# Editing an antibody against a bacterial adhesin

The target, a bacterial adhesin: MNLRNGSAAEGAGFNHVLDRHFNPSKNASQFTVTPNELKTILQSKEVVKTPVTRALQAEIKLPDGTTQIQARYVREVTLNSNIGIDKFSGSPTNVMTVLTDKYGNLVTTTPGVIK

The starting antibody Fv, numbered sequentially along each chain: VH: EVQLVESGGGLVQPGGSLRLSCAASGFTLNNIRMNWVRQAPGKGLEWVGEIVNYRYSFTTHYAESVKGRFTISRDDSKNSLYLQMNSLKTEDTAVYYCARQDGGVIIFGGRRILDFPWGQGTTVTVSS VL: DIVMTQTPLSLSVTPGQPASISCKSSQSLLYPEGLTALNWVLQKPGQSPQRLIYEASNRVSGVPDRFSGSGSGTDFTLKISRVEAEDVGVYYCMQDDEGLTFGQGTKLEIK

Predicted complex (target, then binder):
């Protein structure tokens, strides 16, 4: 998995994860591990060996105003210890969802599961 | 049933202070992000501020128009939310609502399906 | 801060005709993890606000199916397929990703 930095403005990459999931002002699940610990977890065998279970389609508005449909590949990983707070329950969770694009670049990751 | 009841509104002079209360029933505040929203007479809805839950040390954020003058607090043991309003101005005249954000209820196969509850509001009038 | 911009600010509609309200956010509200932090709220005359649509397109229980929400990223639309007399009031788009911020409101009236 490529931990591309990306940006918050792009809405993808590790910098997007920092802006959204390490930021209590956002209405999103929040990691309780450090950013460096999360990078280590994302490269671990527990994550890398977890198969993609499904793909989501995302509409991406390009700078020229056109819309492109891009796939997002979902991994739901159960870890040995809690890694964040699930915003829907408000409780600690040891489950993490990881989204990658078709090239294996990190799009985002969040504590808990998604729809 | 989820219910929010605001109180503490009244008439106050410019520069004065008021403290509003919001009592929650039918759910617990513990893990829930709470908000204050206001509506001036004949105007639209305006966010005042938020307070997050205890896991984030009750961090608060405010609209620029009230920053430095208003303080949000909560007491989870009383299931209540508070708005301390200082240095009140005539433009703070409004009906004040407390509102929970979404609370989420299910992990591992559930989706958030809770309504966004609103109370009846409490009226604050700032006038000479 | 996220700014929400509504158009139009006022609508006058013949009963039975469609209505459409647009909302733009200053930041994308559509996230790859499946959260869409866009809501539609109706305030009927003399009442507290009530939510009609959450996560851009999902109707709250009890909301008639003539209400539909759609949108992508920063551009969102509420449609009413056939306006009825009970639909009068002020419609707000609202983001709930970072605080709560509202559009200016769209007053819907019957012609």
């Amino acid at each position: 998995m490529n931990l591309r930095n990306g940006s918050a403005a792009e809405g993808a990459g590790f910098n997007h994860v920092l802006d959204r999931h390490f930021n209590p002002s956002k209405n999103a699940s929040q990691f309780t591990v450090t950013p460096n610990e999360l990078k280590t977890i994302l490269q671990s065998k527990e994550v890398v060996k977890t198969p993609v279970t499904r793909a989501l389609q995302a509409e991406i508005k390009l700078p020229d105003g056109t819309t492109q449909i891009q796939a997002r590949y979902v991994r739901e990983v159960t870890l040995n210890s809690n890694i964040g707070i699930d915003k829907f329950s408000g409780s600690p969770t040891n489950v993490m969802t990881v989204l990658t694009d078709k090239y294996g670049n990190l799009v985002t990751t969040t504590p808990g599961v998604i729809k | 049933e989820v219910q929010l009841v605001e109180s503490g509104g009244g008439l106050v002079q410019p520069g004065g202070s008021l403290r509003l209360s919001c009592a929650a029933s039918g759910f617990t505040l513990n893990n829930i992000r709470m908000n204050w929203v206001r509506q001036a007479p004949g105007k639209g809805l305006e966010w005042v501020g938020e307070i997050v839950n205890y896991r984030y040390s009750f961090t608060t954020h405010y609209a620029e128009s009230v920053k430095g003058r208003f303080t949000i607090s909560r007491d989870d043991s009383k299931n209540s939310l508070y708005l301390q309003m200082n240095s009140l101005k005539t433009e703070d005249t409004a009906v004040y609502y407390c509102a929970r954000q979404d609370g989420g209820v299910i992990i591992f196969g559930g989706r958030r399906i809770l309504d966004f509850p609103w109370g009846q509001g409490t009226t604050v009038t700032v006038s000479s | 801060d996220i700014v929400m911009t509504q158009t139009p600010l006022s609508l006058s509609v013949t009963p039975g005709q469609p209505a459409s309200i647009s909302c733009k956010s200053s930041q994308s509200l559509l996230y790859p993890e499946g959260l869409t932090a866009l809501n539609w709220v109706l305030q009927k005359p003399g009442q507290s606000p009530q939510r009609l649509i959450y996560e851009a397109s999902n109707r709250v229980s009890g909301v008639p199916d003539r209400f539909s929400g759609s949108g992508s990223g920063t551009d969102f639309t509420l449609k009413i397929s056939r306006v009825e007399a009970e639909d009068v009031g002020v419609y707000y788009c609202m983001q709930d990703d970072e605080g709560l911020t509202f559009g200016q409101g769209t007053k819907l009236e019957i012609k």

Every structure and effect described here is a computed prediction, not a measurement.

## Design 1

Heavy-chain Arg112 rests against target Phe88, and light-chain Tyr31 against target Arg20. Is heavy-chain R112V with light-chain Y31D beneficial, detrimental or neutral?

Prediction: Detrimental, so the starting design remains the parent, the best design so far. No reliable complex emerges. Shortening the side chain beside Phe88 may cost packing, but the two edits cannot be separated.

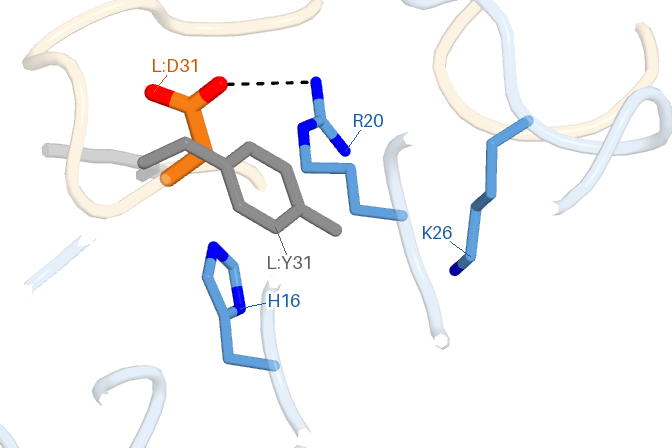
Light-chain Y31D near target His16, Arg20 and Lys26, with the old side chain gray, the new one orange and target residues blue. In every panel, a dashed line is a polar contact in that particular model; a bond that most other predictions lack is treated as absent in the text.

## Design 2

Light-chain Tyr31 touches target Arg20, while light-chain Glu98 hydrogen-bonds to target Ser25. Would Y31W with E98V be a gain or a loss for binding?

Prediction: Neither. Trp31 covers target His16 as well as Arg20, while Val98 gives up Ser25 and leans on target Lys26. Added packing may offset the lost hydrogen bond. Neither edit is kept.

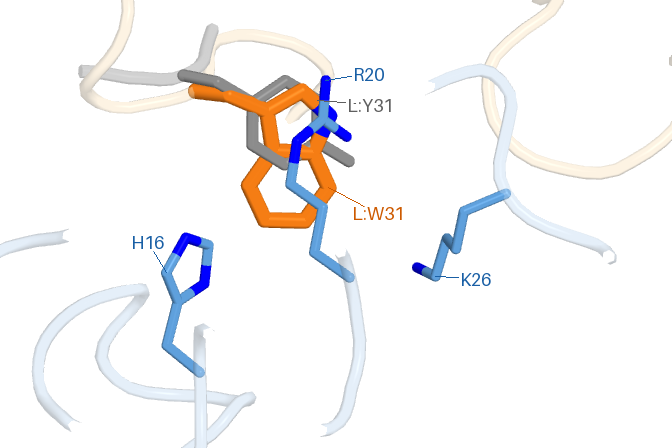
Light-chain Y31W near target His16, Arg20 and Lys26.

## Design 3

Heavy-chain Asp102 grazes target Asn27 and Lys87, and heavy-chain Gly104 grazes target Phe88 and Ser89. Is the version with D102E and G104D a better binder than the parent?

Prediction: No, it is expected to be poorer, and its placement is uncertain. A longer acid and an extra charge may be hard to accommodate so near the target.

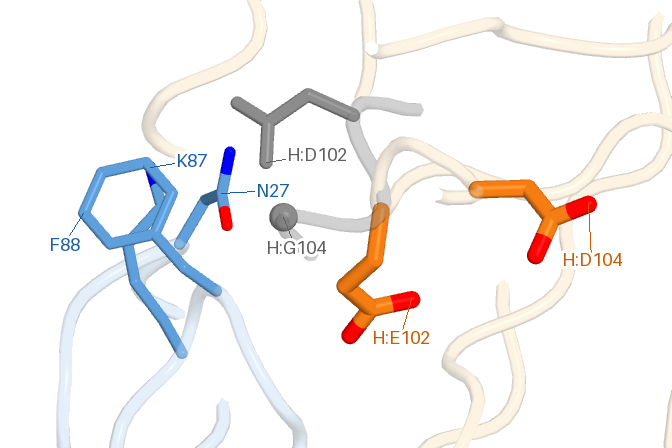
Heavy-chain D102E and G104D near target Asn27, Lys87 and Phe88.

## Design 4

Heavy-chain Gly104 brushes target Phe88 and Ser89, and heavy-chain Phe108 lies against target Val113. If built, would a variant with G104V and F108V beat the parent?

Prediction: Probably not; they would be even, so the parent stays. Val104 only skims Phe88 and Val108 makes no lasting contact, suggesting that the Val113 contact is dispensable.

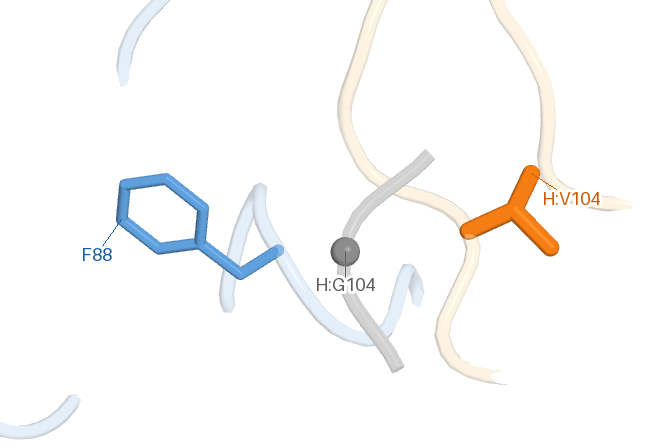
Heavy-chain G104V near target Phe88, with the parent overlaid on the new pose.

## Design 5

Heavy-chain Gln101 grazes target Asn27, Gly104 grazes target Phe88 and Ser89, and Phe108 touches target Val113. Light-chain Tyr31 meets target Arg20. Are heavy-chain Q101N, G104S and F108G with light-chain Y31D beneficial, detrimental or neutral?

Prediction: Neutral, and none is kept. Asp31 forms a salt bridge with Arg20, Ser104 meets Phe88, Asn101 still grazes Asn27, and Gly108 loses Val113. Since Y31D is tolerated here, R112V becomes the likelier cause of the loss in design 1.

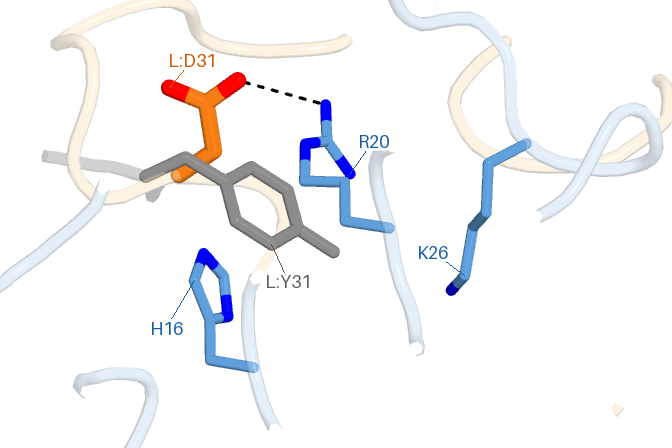
Light-chain Y31D near target His16, Arg20 and Lys26.

## Design 6

Heavy-chain Arg55 lies against target Ile85 and Pro92 and hydrogen-bonds to the target Gly90 backbone. Heavy-chain Gly110 has no lasting contact. Would R55Y with G110Q be a gain or a loss?

Prediction: A gain, and this becomes the parent. Tyr55 keeps the packing without the hydrogen bond, and its ring may suit this nonpolar patch better than a charged group. Gln110 stays off the target but could act indirectly. Elsewhere, heavy-chain Arg111 reaches target Phe88, and light-chain Glu98 gains a salt bridge with target Lys26.

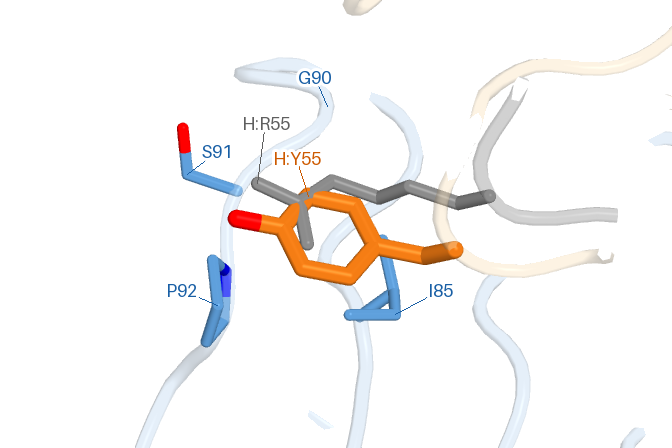
Heavy-chain R55Y near target Ile85, Gly90, Ser91 and Pro92.

## Design 7

Heavy-chain Asp102 skims target Asn27 and Lys87, and the backbone of light-chain Asp96 hydrogen-bonds to that same Asn27. Does the version with D102Q and D96Q bind better than the parent?

Prediction: No, its computed binding is far poorer, with no dependable pose. Both edits remove a negative charge and lengthen a side chain, which may disturb the loops around Asn27.

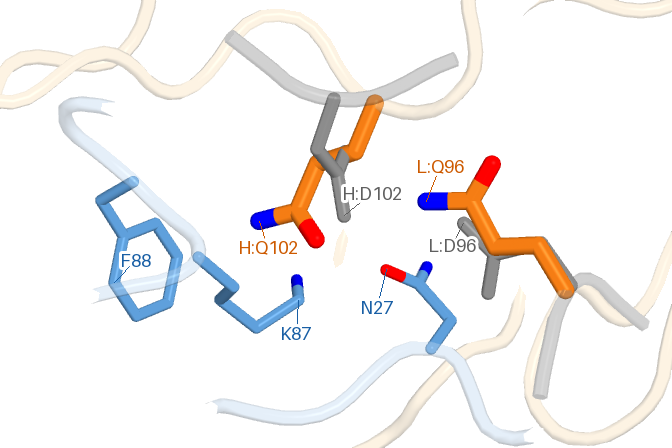
Light-chain D96Q and heavy-chain D102Q, overlaid on the parent's pose, near target Asn27, Lys87 and Phe88.

## Design 8

Heavy-chain Gly104 brushes target Phe88 and Ser89. Light-chain Tyr31 touches target Arg20, Glu55 has no regular partner, and Glu98 bonds to target Ser25 and Lys26. Would heavy-chain G104A with light-chain Y31N, E55S and E98A beat the parent?

Prediction: Probably not; it would fall short. Ala104 gains a backbone hydrogen bond with Phe88, Asn31 hydrogen-bonds to Arg20, and Ser55 remains unengaged. Ala98 loses both the hydrogen bond to Ser25 and the salt bridge to Lys26, which may outweigh those gains.

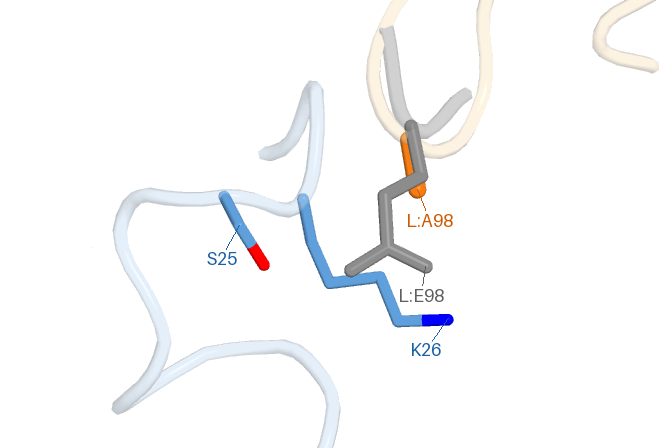
Light-chain E98A near target Ser25 and Lys26.

## Design 9

Light-chain Asp96 and Asp97 hydrogen-bond through their backbones to target Asn27, and Asp97 forms salt bridges with target Arg20 and Lys26. Is D96H with D97T beneficial, detrimental or neutral?

Prediction: Strongly detrimental, leaving no trustworthy pose. Uncharged threonine cannot form those salt bridges, a plausible cause, although His96 may contribute.

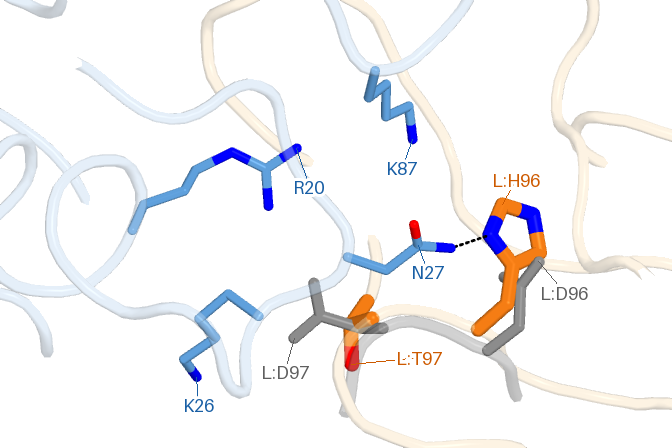
Light-chain D97T and D96H near target Arg20, Lys26, Asn27 and Lys87.

## Design 10

Heavy-chain Asn31 touches target Gly90, and heavy-chain Tyr56 touches target Pro24, Gln30 and Ile85. Light-chain Tyr31 and Glu33 meet target Arg20, the latter through a salt bridge. Would heavy-chain N31G and Y56H with light-chain Y31L and E33Y be a gain or a loss?

Prediction: A large loss, and the antibody cannot be placed reliably. Removing an acidic partner of Arg20 may compound the effect of a more polar residue beside Ile85.

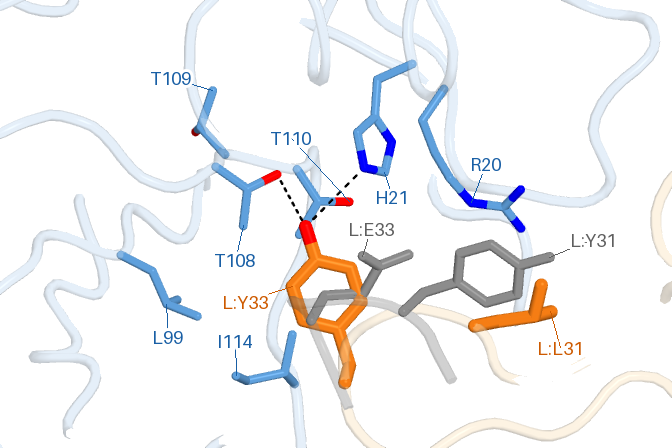
Light-chain E33Y and Y31L near target residues including Arg20, His21 and Thr108.

## Design 11

In the heavy chain, Asn31 touches target Gly90, Glu50 grazes target Ser25, Tyr55 covers target Ile85 and Pro92, and Tyr56 meets target Pro24, Gln30 and Ile85. Is the version with N31M, E50R, Y55V and Y56F a better binder than the parent?

Prediction: No, it is modelled as far poorer. Met31 contacts Ile85 and Gly90, and Arg50 contacts Ser25, which heavy-chain His61 releases. Val55 leaves its patch and only skims target Thr32, while Phe56 loses Ile85. Reduced coverage of that patch may be responsible, as may the charge reversal at position 50.

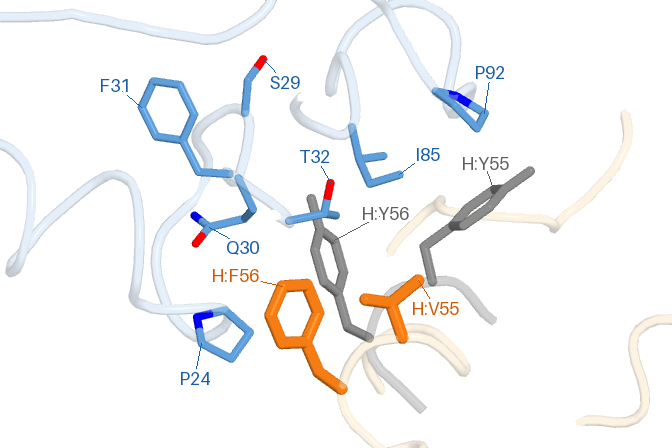
Heavy-chain Y56F and Y55V near target residues including Pro24, Gln30, Thr32, Ile85 and Pro92.

## Design 12

Heavy-chain Tyr56 sits against target Pro24, Gln30 and Ile85, and light-chain Gly99 brushes target Ser25. If built, would a variant with Y56K and G99Q beat the parent?

Prediction: Probably not; it would fall short. Gln99 still only brushes Ser25. Lys56 finds no stable partner, and neighbouring heavy-chain Tyr55 loses target Ile85 and Pro92. A charge at position 56 seems ill suited to this largely nonpolar surface.

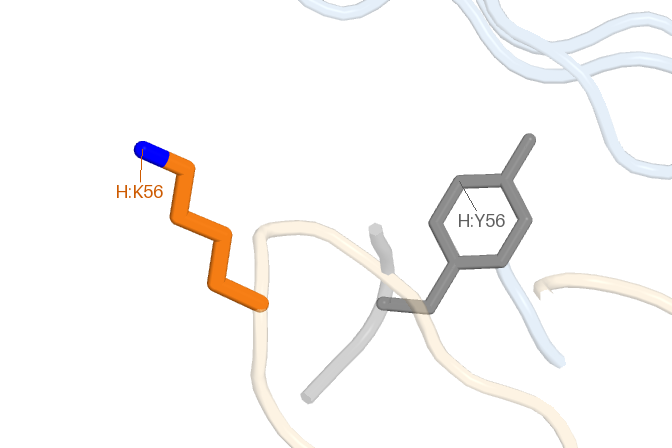
Heavy-chain Y56K, with the parent overlaid on the new pose and no target residue near enough to draw.

## Design 13

Heavy-chain Leu29 and Ile106 make no lasting contact. In the same chain, Tyr56 touches target Pro24, Gln30 and Ile85, and Gly104 grazes target Phe88 and Ser89. Are L29F, Y56L, G104S and I106F together beneficial, detrimental or neutral?

Prediction: Beneficial, and this becomes the parent. Leu56 retains Gln30 and Ile85, Ser104 forms a backbone-to-backbone hydrogen bond with Phe88, and neither new phenylalanine engages the target. Heavy-chain Asn31 and Asn53 gain hydrogen bonds to the target backbone at Ser89 and Gly90, respectively. A closer fit along this stretch may explain the gain, though no single edit can be credited.

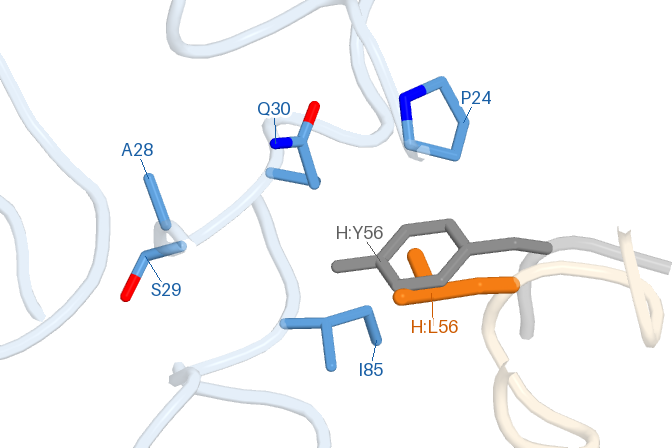
Heavy-chain Y56L near target residues including Pro24, Gln30 and Ile85.

## Design 14

Heavy-chain Tyr55 covers target Ile85, Ser91 and Pro92, and heavy-chain Gly103 skims target Phe88. Light-chain Tyr31 touches target Arg20, and the light-chain Asp96 backbone bonds to target Asn27. Would heavy-chain Y55F and G103N with light-chain Y31N and D96G be a gain or a loss?

Prediction: A loss. Phe55, Asn31 and Gly96 preserve the old contacts, while Asn103 drifts off Phe88. These small changes do not explain the result; altered loop flexibility might.

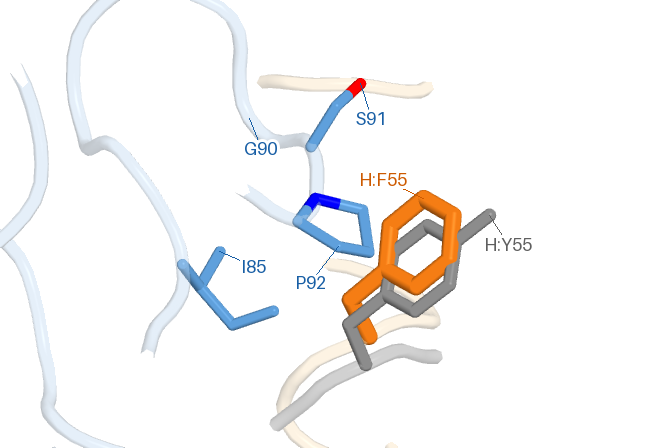
Heavy-chain Y55F near target Ile85, Gly90, Ser91 and Pro92.

## Design 15

Heavy-chain Ile32 has no regular target contact, and heavy-chain Gly103 only grazes target Phe88. Does the version with I32F and G103E bind better than the parent?

Prediction: No, it is expected to bind far more poorly. Phe32 remains unengaged and Glu103 still grazes Phe88, so their contacts explain little. Light-chain Glu33 and Leu35 lose packing against target Arg20 and Lys87, respectively, hinting that added bulk or charge shifts the interface.

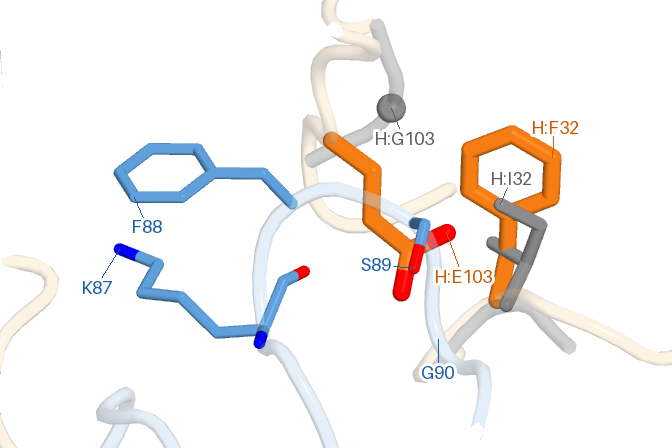
Heavy-chain G103E and I32F near target Lys87, Phe88, Ser89 and Gly90.

## Design 16

Heavy-chain Arg111 rests on target Phe88, and light-chain Glu55 now forms a salt bridge with target Lys115. Would a variant with R111I and E55I beat the parent?

Prediction: Probably not; it would fall short. Ile111 keeps the Phe88 contact, but Ile55 scarcely reaches Lys115, making the lost salt bridge the likelier cause.

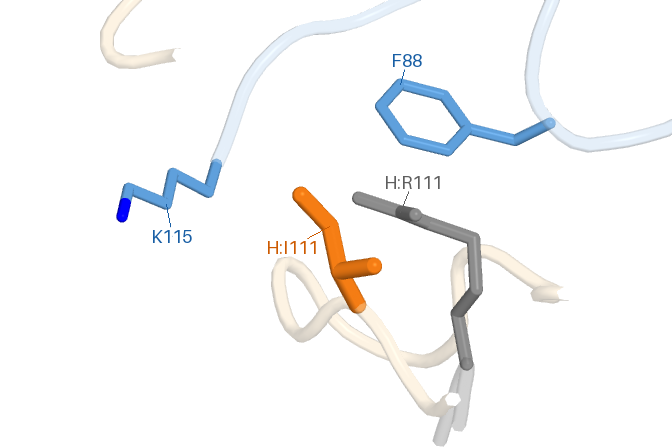
Heavy-chain R111I near target Phe88 and Lys115, with the parent overlaid on the new pose.

## Design 17

Heavy-chain Arg33 hydrogen-bonds to the target backbone at Pro24 and Lys26, Tyr55 covers target Ile85, Ser91 and Pro92, and Arg111 touches target Phe88. Light-chain Glu33 pairs with target Arg20. Are heavy-chain R33E, Y55A and R111Y with light-chain E33I beneficial, detrimental or neutral?

Prediction: Strongly detrimental, with no credible pose. Glutamate cannot replace arginine as a hydrogen-bond donor, alanine offers little packing, and isoleucine forms no salt bridge. Any of these could contribute.

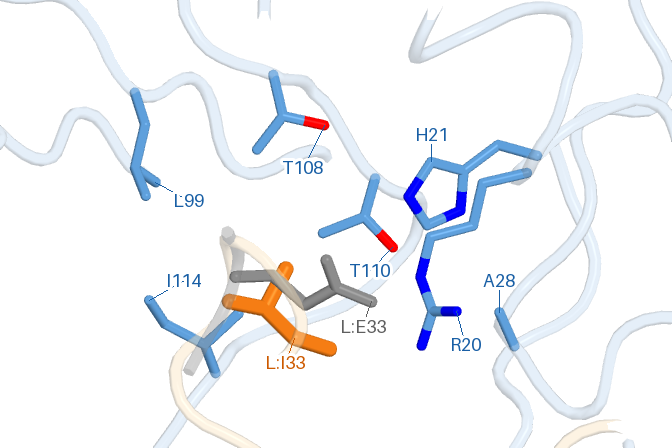
Light-chain E33I, overlaid on the parent's pose, near target residues including Arg20, His21 and Thr108.

## The final design

Design 13 is the best overall: VH: EVQLVESGGGLVQPGGSLRLSCAASGFTFNNIRMNWVRQAPGKGLEWVGEIVNYYLSFTTHYAESVKGRFTISRDDSKNSLYLQMNSLKTEDTAVYYCARQDGSVFIFGQRRILDFPWGQGTTVTVSS VL: DIVMTQTPLSLSVTPGQPASISCKSSQSLLYPEGLTALNWVLQKPGQSPQRLIYEASNRVSGVPDRFSGSGSGTDFTLKISRVEAEDVGVYYCMQDDEGLTFGQGTKLEIK

It carries heavy-chain R55Y and G110Q from design 6, plus L29F, Y56L, G104S and I106F, with the light chain unchanged. Its interface is confidently modelled, and its predicted binding is far better than that of the starting design.

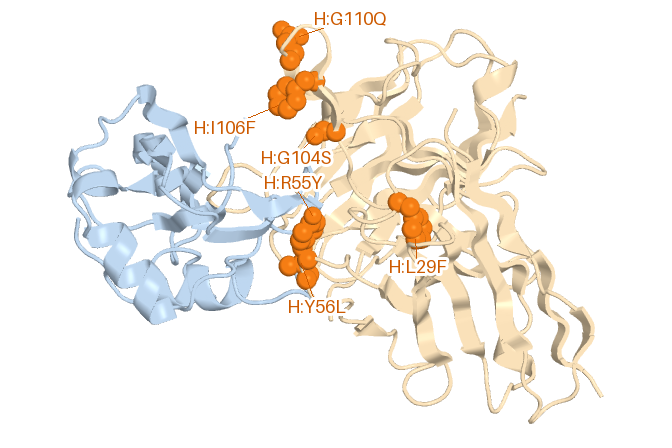
The final complex, with the target pale blue, the antibody pale orange and side chains that differ from the start as orange spheres.

## What this target wants

Because every design combines edits, preferences at single positions are inferences.

The predictions favor acidic light-chain residues opposite the target's basic ones: Glu33 and Asp97 for target Arg20, Asp97 and Glu98 for target Lys26, and Glu55 for target Lys115. Light-chain position 31 appears more permissive.

In the heavy chain, they favor tyrosine at 55 over target Ile85 and Pro92, with an uncharged, hydrophobic neighbour such as leucine at 56. Heavy-chain Asn31, Arg33, Asn53 and a small residue such as serine at 104 supply hydrogen bonds to the target backbone. Heavy-chain Arg111 and Ile113 and light-chain Leu35 provide packing around target Phe88.

The predictions argue against removing the light-chain salt bridges, shrinking heavy-chain Tyr55 or placing lysine at heavy-chain 56. They also favor keeping light-chain Asp96 and heavy-chain Asp102 and Gly103: their contacts look modest, yet every design that replaces one of them fares worse.